The target is an SDR family oxidoreductase from a Deltaproteobacteria bacterium.

Target sequence: MRDGKAGLISLVKTFAVELAPKGVRVNAVAPGAIRTPRVLAATSEERREASARSIPLGRMGEPEEIAKVVTFLASDLASYVTGPTLVADGGASVKFPLSLGS

Starting minibinder sequence: LKYFRIAYRVIMEAEERAAKEGGGPDELVIVMTVKDKKTGKPRVAVQPFAVSESASLAEQAAKIQENADKLLAQ

Here is the predicted structure of the unmutated complex.
Amino acid sequence: MRDGKAGLISLVKTFAVELAPKGVRVNAVAPGAIRTPRVLAATSEERREASARSIPLGRMGEPEEIAKVVTFLASDLASYVTGPTLVADGGASVKFPLSLGS
Amino acid sequence: LKYFRIAYRVIMEAEERAAKEGGGPDELVIVMTVKDKKTGKPRVAVQPFAVSESASLAEQAAKIQENADKLLAQ
């Protein structure tokens, strides 16, 4: 069973292909745990430190770090990039991958 | 950079929406870029999409198409 994230990732690919003849590039960023002001106001330092321990880079990301990735994808530095989803999560999604067996 | 400010605002708004809906859905930030044929400079649309909302995939595709249309109309 696919989750809804896979559906959106597929839409990004579909739109990248469809819109490329019009000169449009279509990409996505999948952010991890980010230290937005609202998160900082709503969570304790202890909870954030626990979250950080589960992240390979050892910390939550800053909003500026995601904005930099978006800026890269928007810029001519990414002129040959269309269709992918870039995961920016400090390595969280690739830590201890689940066994493929039962 | 003007793209940085737009991206930053989009990220903050996406976090606020996820919190309001009782849990952080997986979020994608979709970035569409087109080169302005007259100026040679990029025009950009940045849009957050929450995965766990009740919106169907078809509704989400329609929103992507709407933003693409706005981008191309400029």

All structures and binding effects described here come from computation rather than from measurement.

The first variant changes the binder by E16->R/A19->G/I64->S, and predicted binding is weaker. In the binder's first helix, E16 and A19 both lie against target R38. The arginine at 16 finds no stable partner, plausibly because like charges repel, and the glycine only grazes R38. In the second helix, I64 covers target L11 and F15, whereas the small, polar serine reaches only F15. Either region could account for the loss, and the starting design remains the current lead.

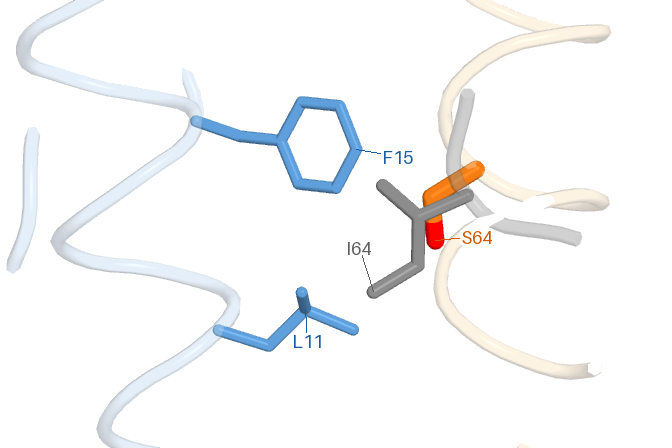
Binder mutation I64->S beside target L11 and F15, with the old side chain in gray, the new one in orange and target residues in blue. Dashes in these pictures mark polar contacts in a single prediction; the description keeps to bonds found in a majority of the models.

With E16->K/A61->L/I64->P, predicted binding is much weaker. Again a positive residue at binder position 16 loses contact with target R38. A61 and I64 both meet target L11 and F15, but the bulkier L61 touches only F15 and P64 holds neither. Proline lacks the backbone NH needed for helical hydrogen bonding, so it may distort the second helix. That would fit the contacts that nearby binder residues L57 and Q60 lose with target G7 and L8.

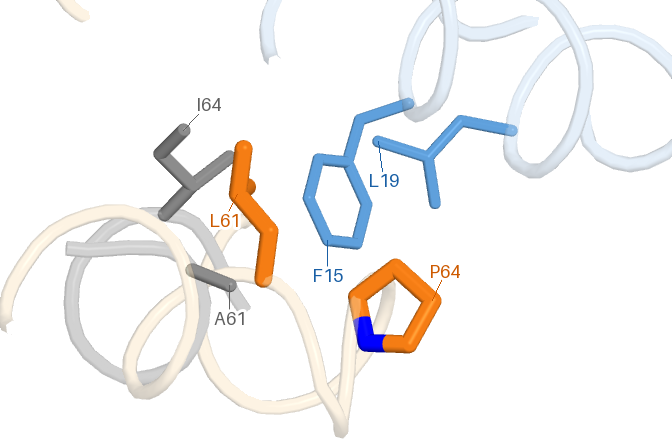
Binder mutations A61->L and I64->P near target F15 and L19, with the old binder laid onto the new pose.

E15->M/E27->F/Q65->F is predicted to be neutral. In the binder's first helix, methionine keeps the glutamate's contact with target T36 and adds I34. On the first strand, F27 rests on target P31, which E27 only brushed, and in the second helix F65 meets target F15 just as glutamine did. The extra hydrophobic contact brings no net benefit, so the current lead stays.

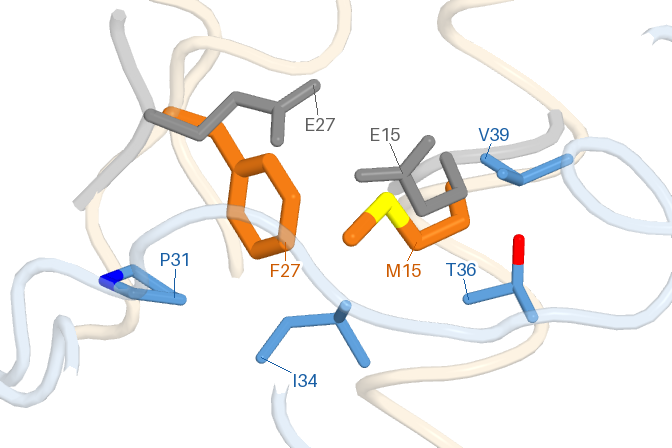
Binder mutations E15->M and E27->F with target P31, I34, T36 and V39.

M32->H/T33->N comes out behind in the prediction. Both positions lie on the binder's first strand, which pairs with a target strand through backbone hydrogen bonds. M32 sits against target V26, while the more polar histidine makes only glancing contact. N33 keeps the backbone pairing with target R25 and adds a hydrogen bond to it, but no longer nestles against A74. A reasonable inference is that the new polar contact does not repay the lost nonpolar packing.

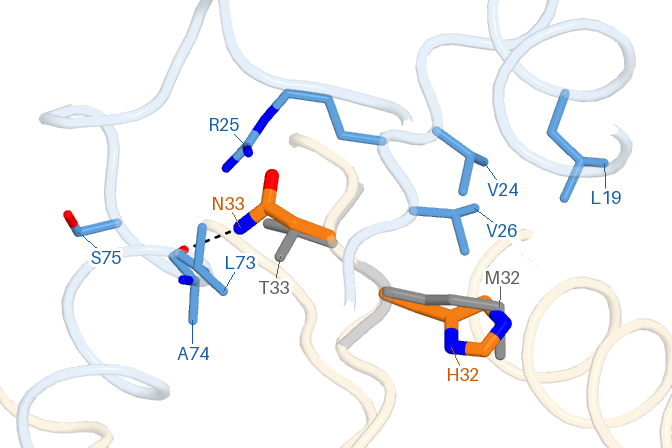
Binder mutations M32->H and T33->N among target residues including V24, R25, V26 and A74.

Predicted binding is weaker for A19->D/V51->A/L71->R. Aspartate at binder position 19 might seem a natural partner for target R38, yet it loses the contact that alanine made. In a binder loop, A51 still touches target G4 and K5, though with less nonpolar surface than valine. L71, in the second helix, only skims target V24, and arginine makes no lasting contact. The cost cannot be assigned to any one of these mutations.

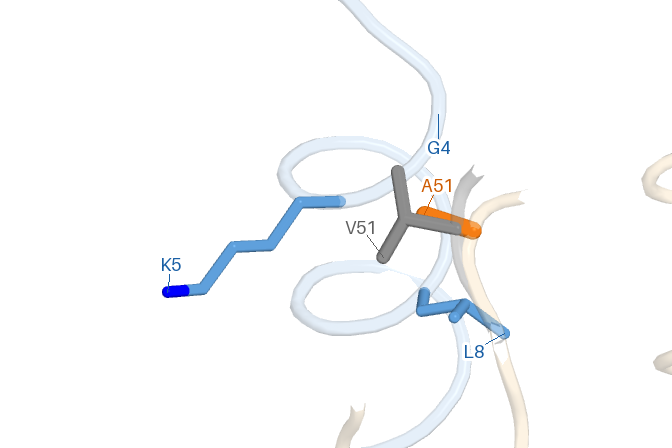
Binder mutation V51->A beside target G4, K5 and L8.

D26->E/V29->P leaves predicted binding about the same. In the loop before the binder's first strand, the longer glutamate forms a salt bridge with target K5, which aspartate hardly reached. Proline at binder position 29 retains a backbone hydrogen bond to the target's own V29, as its carbonyl can still accept one, and its ring meets target V29 and P31. These added contacts give no overall gain, and neither mutation is kept.

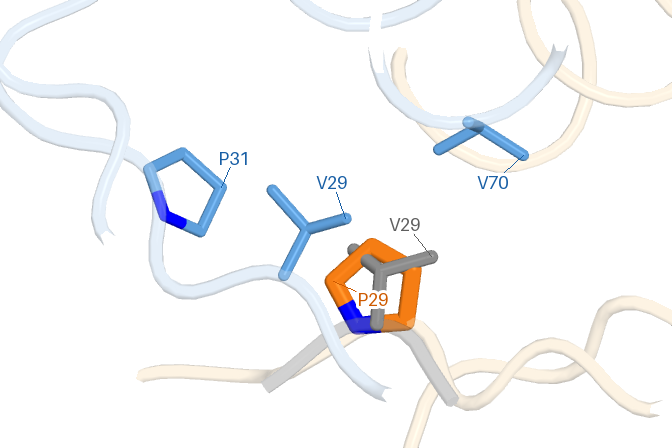
Binder mutation V29->P with target V29, P31 and V70.

The variant L28->Y/T33->I is predicted to be deleterious. On the binder's first strand, L28 lies against target L8 and A30, and tyrosine extends that reach to K5 and T85. I33 keeps the backbone pairing with target R25 but cannot make threonine's hydrogen bond to the A74 backbone. Between the two sites, binder I30 loses target V12, and binder V31 loses L73 and A74. The larger side chains may keep the strand from seating closely.

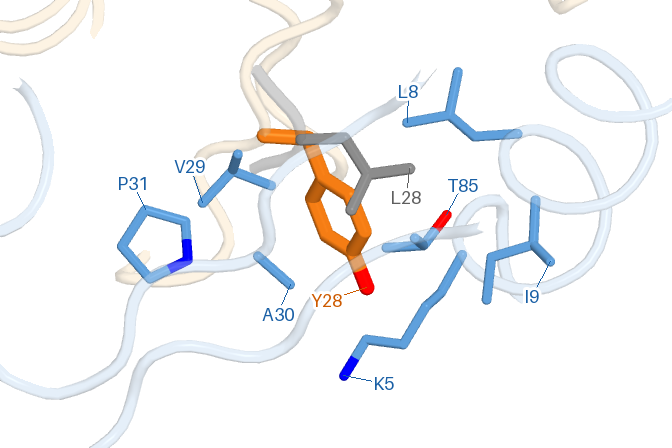
Binder mutation L28->Y among target residues including K5, L8, A30 and T85.

For D26->Y/Q60->I, the prediction shows no clear change. The binder's loop residue 26 trades a faint contact with target K5 for an equally faint one with P31. In the second helix, isoleucine keeps Q60's contact with target L8 and adds L11, but binder L57 lets go of L11, so hydrophobic coverage may simply be redistributed.

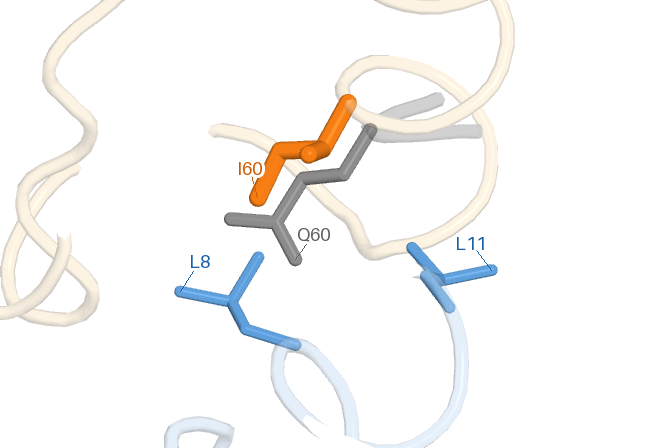
Binder mutation Q60->I beside target L8 and L11.

I6->L/M32->I is also predicted to be neutral. Position 6, in the binder's first helix, has no consistent contact with the target as either residue. On the strand, isoleucine preserves methionine's contact with target V26. Set beside the earlier histidine variant, this suggests that position 32 suits an aliphatic side chain, although neither substitution is tested alone.

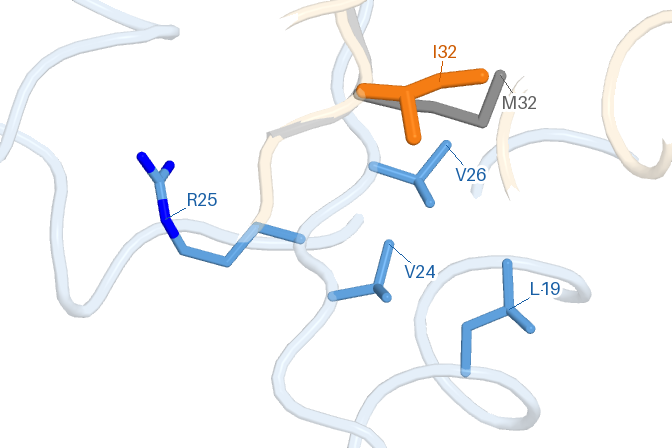
Binder mutation M32->I with target L19, V24, R25 and V26.

T33->A/L57->P comes out level with the current lead in the prediction. Alanine at binder position 33 keeps the backbone bond to target R25 and the contact with A74, giving up the hydroxyl's hydrogen bond, which therefore looks dispensable. In the second helix, P57 largely withdraws from target G7 and L11, both touched by leucine. This proline may be tolerated because it sits nearer the start of the helix than position 64, where fewer backbone hydrogen bonds are at stake.

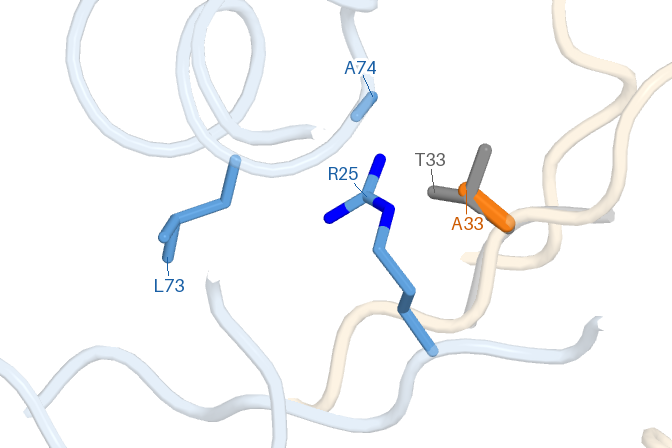
Binder mutation T33->A with target R25, L73 and A74.

With Y3->P/V31->A/Q60->K, predicted binding is stronger, and this variant becomes the current lead. Near the start of the binder's first helix, Y3 leans on target A74, whereas proline only grazes T71 and A74. On the strand, A31 keeps the backbone bond to target N27 but gives up valine's contacts with V70, L73 and A74. K60 meets target L8 as glutamine did. The contacts do not readily explain the gain. Smaller side chains near A74 might let the binder settle better, but no single mutation can be credited.

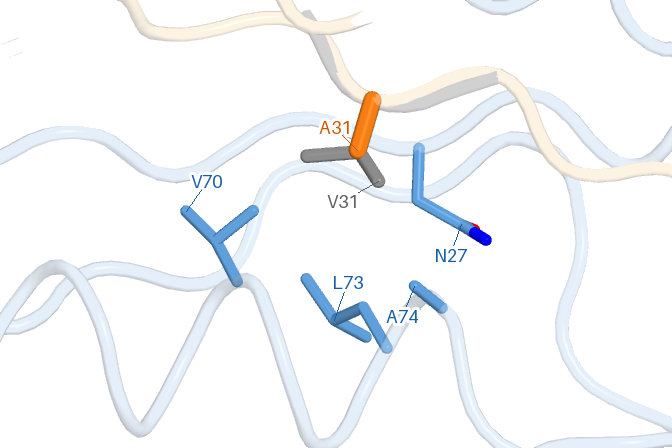
Binder mutation V31->A with target N27, V70, L73 and A74.

Made on this new background, L28->Y/L57->E comes out behind in the prediction. Binder Y28 again reaches target K5 and T85, while losing leucine's contact with A28. E57 puts a charge where leucine covered target G7 and L11, and it scarcely touches either, while binder K60 loses target L8. Proline also gave up the contacts at 57, in a neutral variant, so their loss alone is an unconvincing cause. Suspicion falls on the new charge or on Y28, which is shared with an earlier deleterious variant.

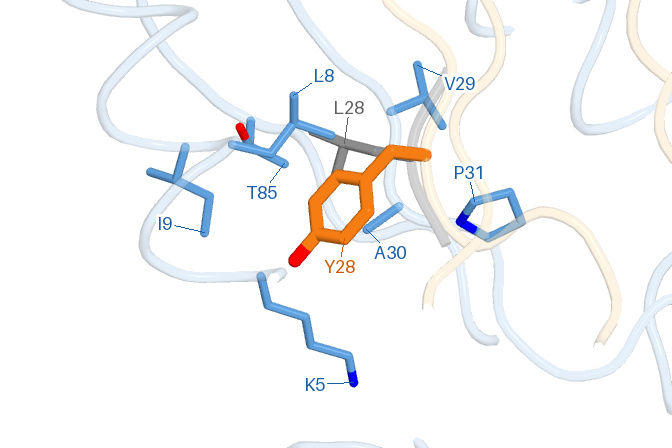
Binder mutation L28->Y among target residues including K5, L8, I9, A30 and T85.

Predicted binding is essentially unchanged by Y8->F/P42->I. In the binder's first helix, phenylalanine touches target P63, E64 and A67 just as tyrosine does, which suggests that the ring matters more than the hydroxyl. On the second strand, I42 rests against target S75, where proline only brushed A74. The current lead is retained.

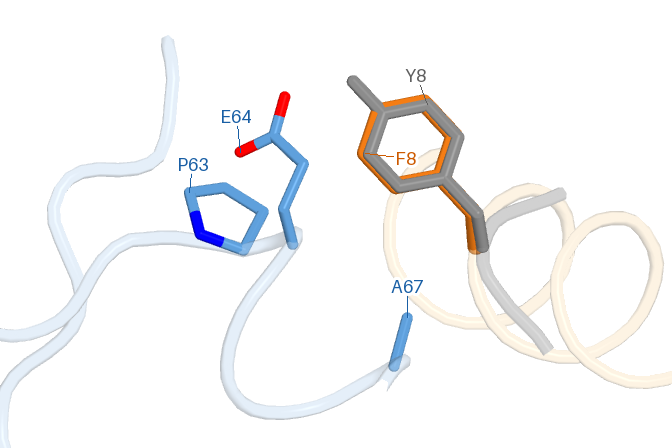
Binder mutation Y8->F beside target P63, E64 and A67.

P3->L/A18->G is predicted to be neutral. Both sites are in the binder's first helix. Leucine makes fuller contact than proline, with target A74 and S75, and position 18 stays at the fringe of target R38 as either residue. Since filling out position 3 again has no evident cost, proline itself is probably not essential there.

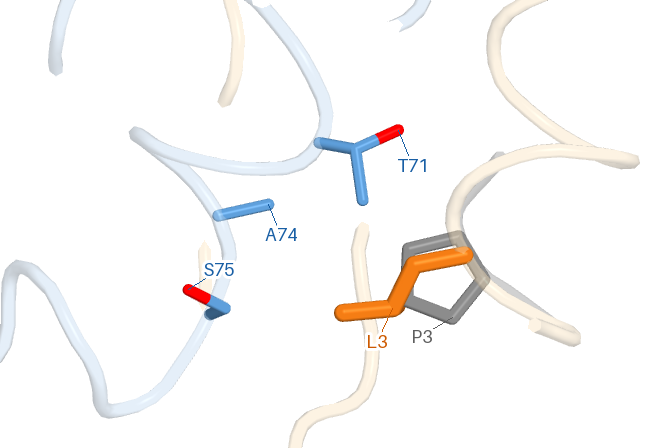
Binder mutation P3->L with target T71, A74 and S75.

F4->N/I30->N/L72->Q falls far behind in the prediction. Each mutation replaces a hydrophobic side chain with a polar amide. In the binder's first helix, F4 spreads across target E64, A67 and K68, while asparagine contacts only T71. On the strand, N30 all but loses isoleucine's contact with target V12. In the second helix, Q72 only skims target K22, where leucine met both K22 and V24. Stripping nonpolar packing from separate parts of the interface is the likely cause, though each site's share is unknown.

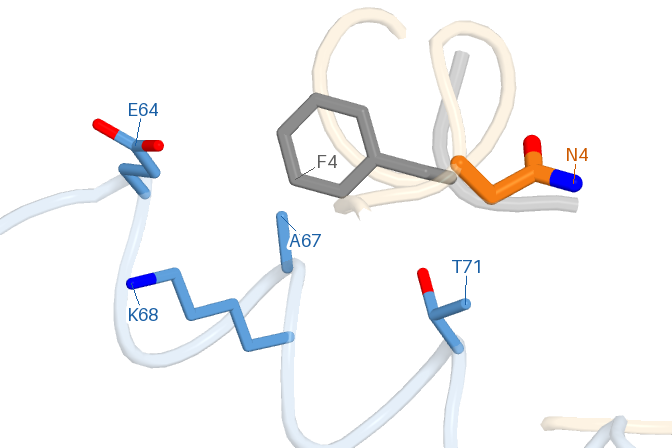
Binder mutation F4->N with target E64, A67, K68 and T71.

E27->Y/M32->L is predicted to be beneficial and becomes the current lead. On the binder's first strand, residue 27 shifts from target K5 to P31, and aromatic rings often stack well on proline. L32 keeps methionine's contact with target V26 and adds V24, while binder V51 regains target G4 and K5. Phenylalanine at 27 also reached P31 in a neutral variant, so that contact does not guarantee a gain. The wider reach of L32 may contribute, but the two mutations are not separated.

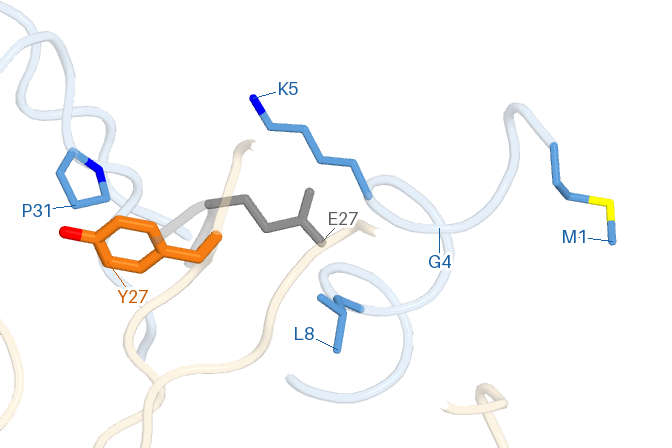
Binder mutation E27->Y among target residues including G4, K5, L8 and P31.

This variant is the best design overall. It carries Y3->P/E27->Y/V31->A/M32->L/Q60->K, and its predicted binding is much stronger than that of the starting design, with a confidently modelled interface.

Final minibinder sequence: LKPFRIAYRVIMEAEERAAKEGGGPDYLVIALTVKDKKTGKPRVAVQPFAVSESASLAEKAAKIQENADKLLAQ

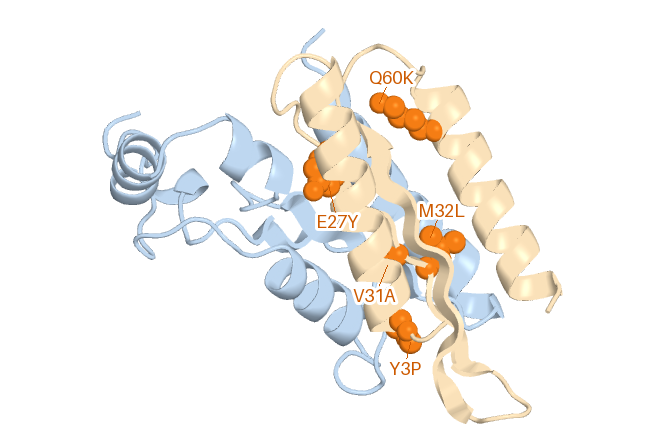
The final complex, with the target in pale blue, the binder in pale orange and the side chains that differ from the start as orange spheres.

For this target, the predictions favor a binder strand paired with the target's own, with nonpolar packing from a helix on each side. Binder positions 29, 31 and 33 make the backbone bonds to target V29, N27 and R25, and small side chains suffice at 31 and 33. The alternating positions do best as aliphatic residues: L28 against target L8 and A30, I30 against V12, and L32 against V24 and V26. An aromatic ring at binder position 27 fits against target P31.

In the binder's first helix, the predictions favor aromatic residues at 4 and 8 along the target helix from P63 to K68, with E16 forming a salt bridge to target R38 and A19 beside it. In the second helix, they favor a small A61 and a hydrophobic I64 over target L11 and F15, and L72 against target K22 and V24.

The features to avoid, each seen only alongside other mutations, are a positive charge at binder position 16, glycine or aspartate at 19, tyrosine at 28, proline at 64, and polar replacements at 4, 30, 32, 57, 64 or 72. Extra contacts or an added salt bridge do not reliably strengthen predicted binding.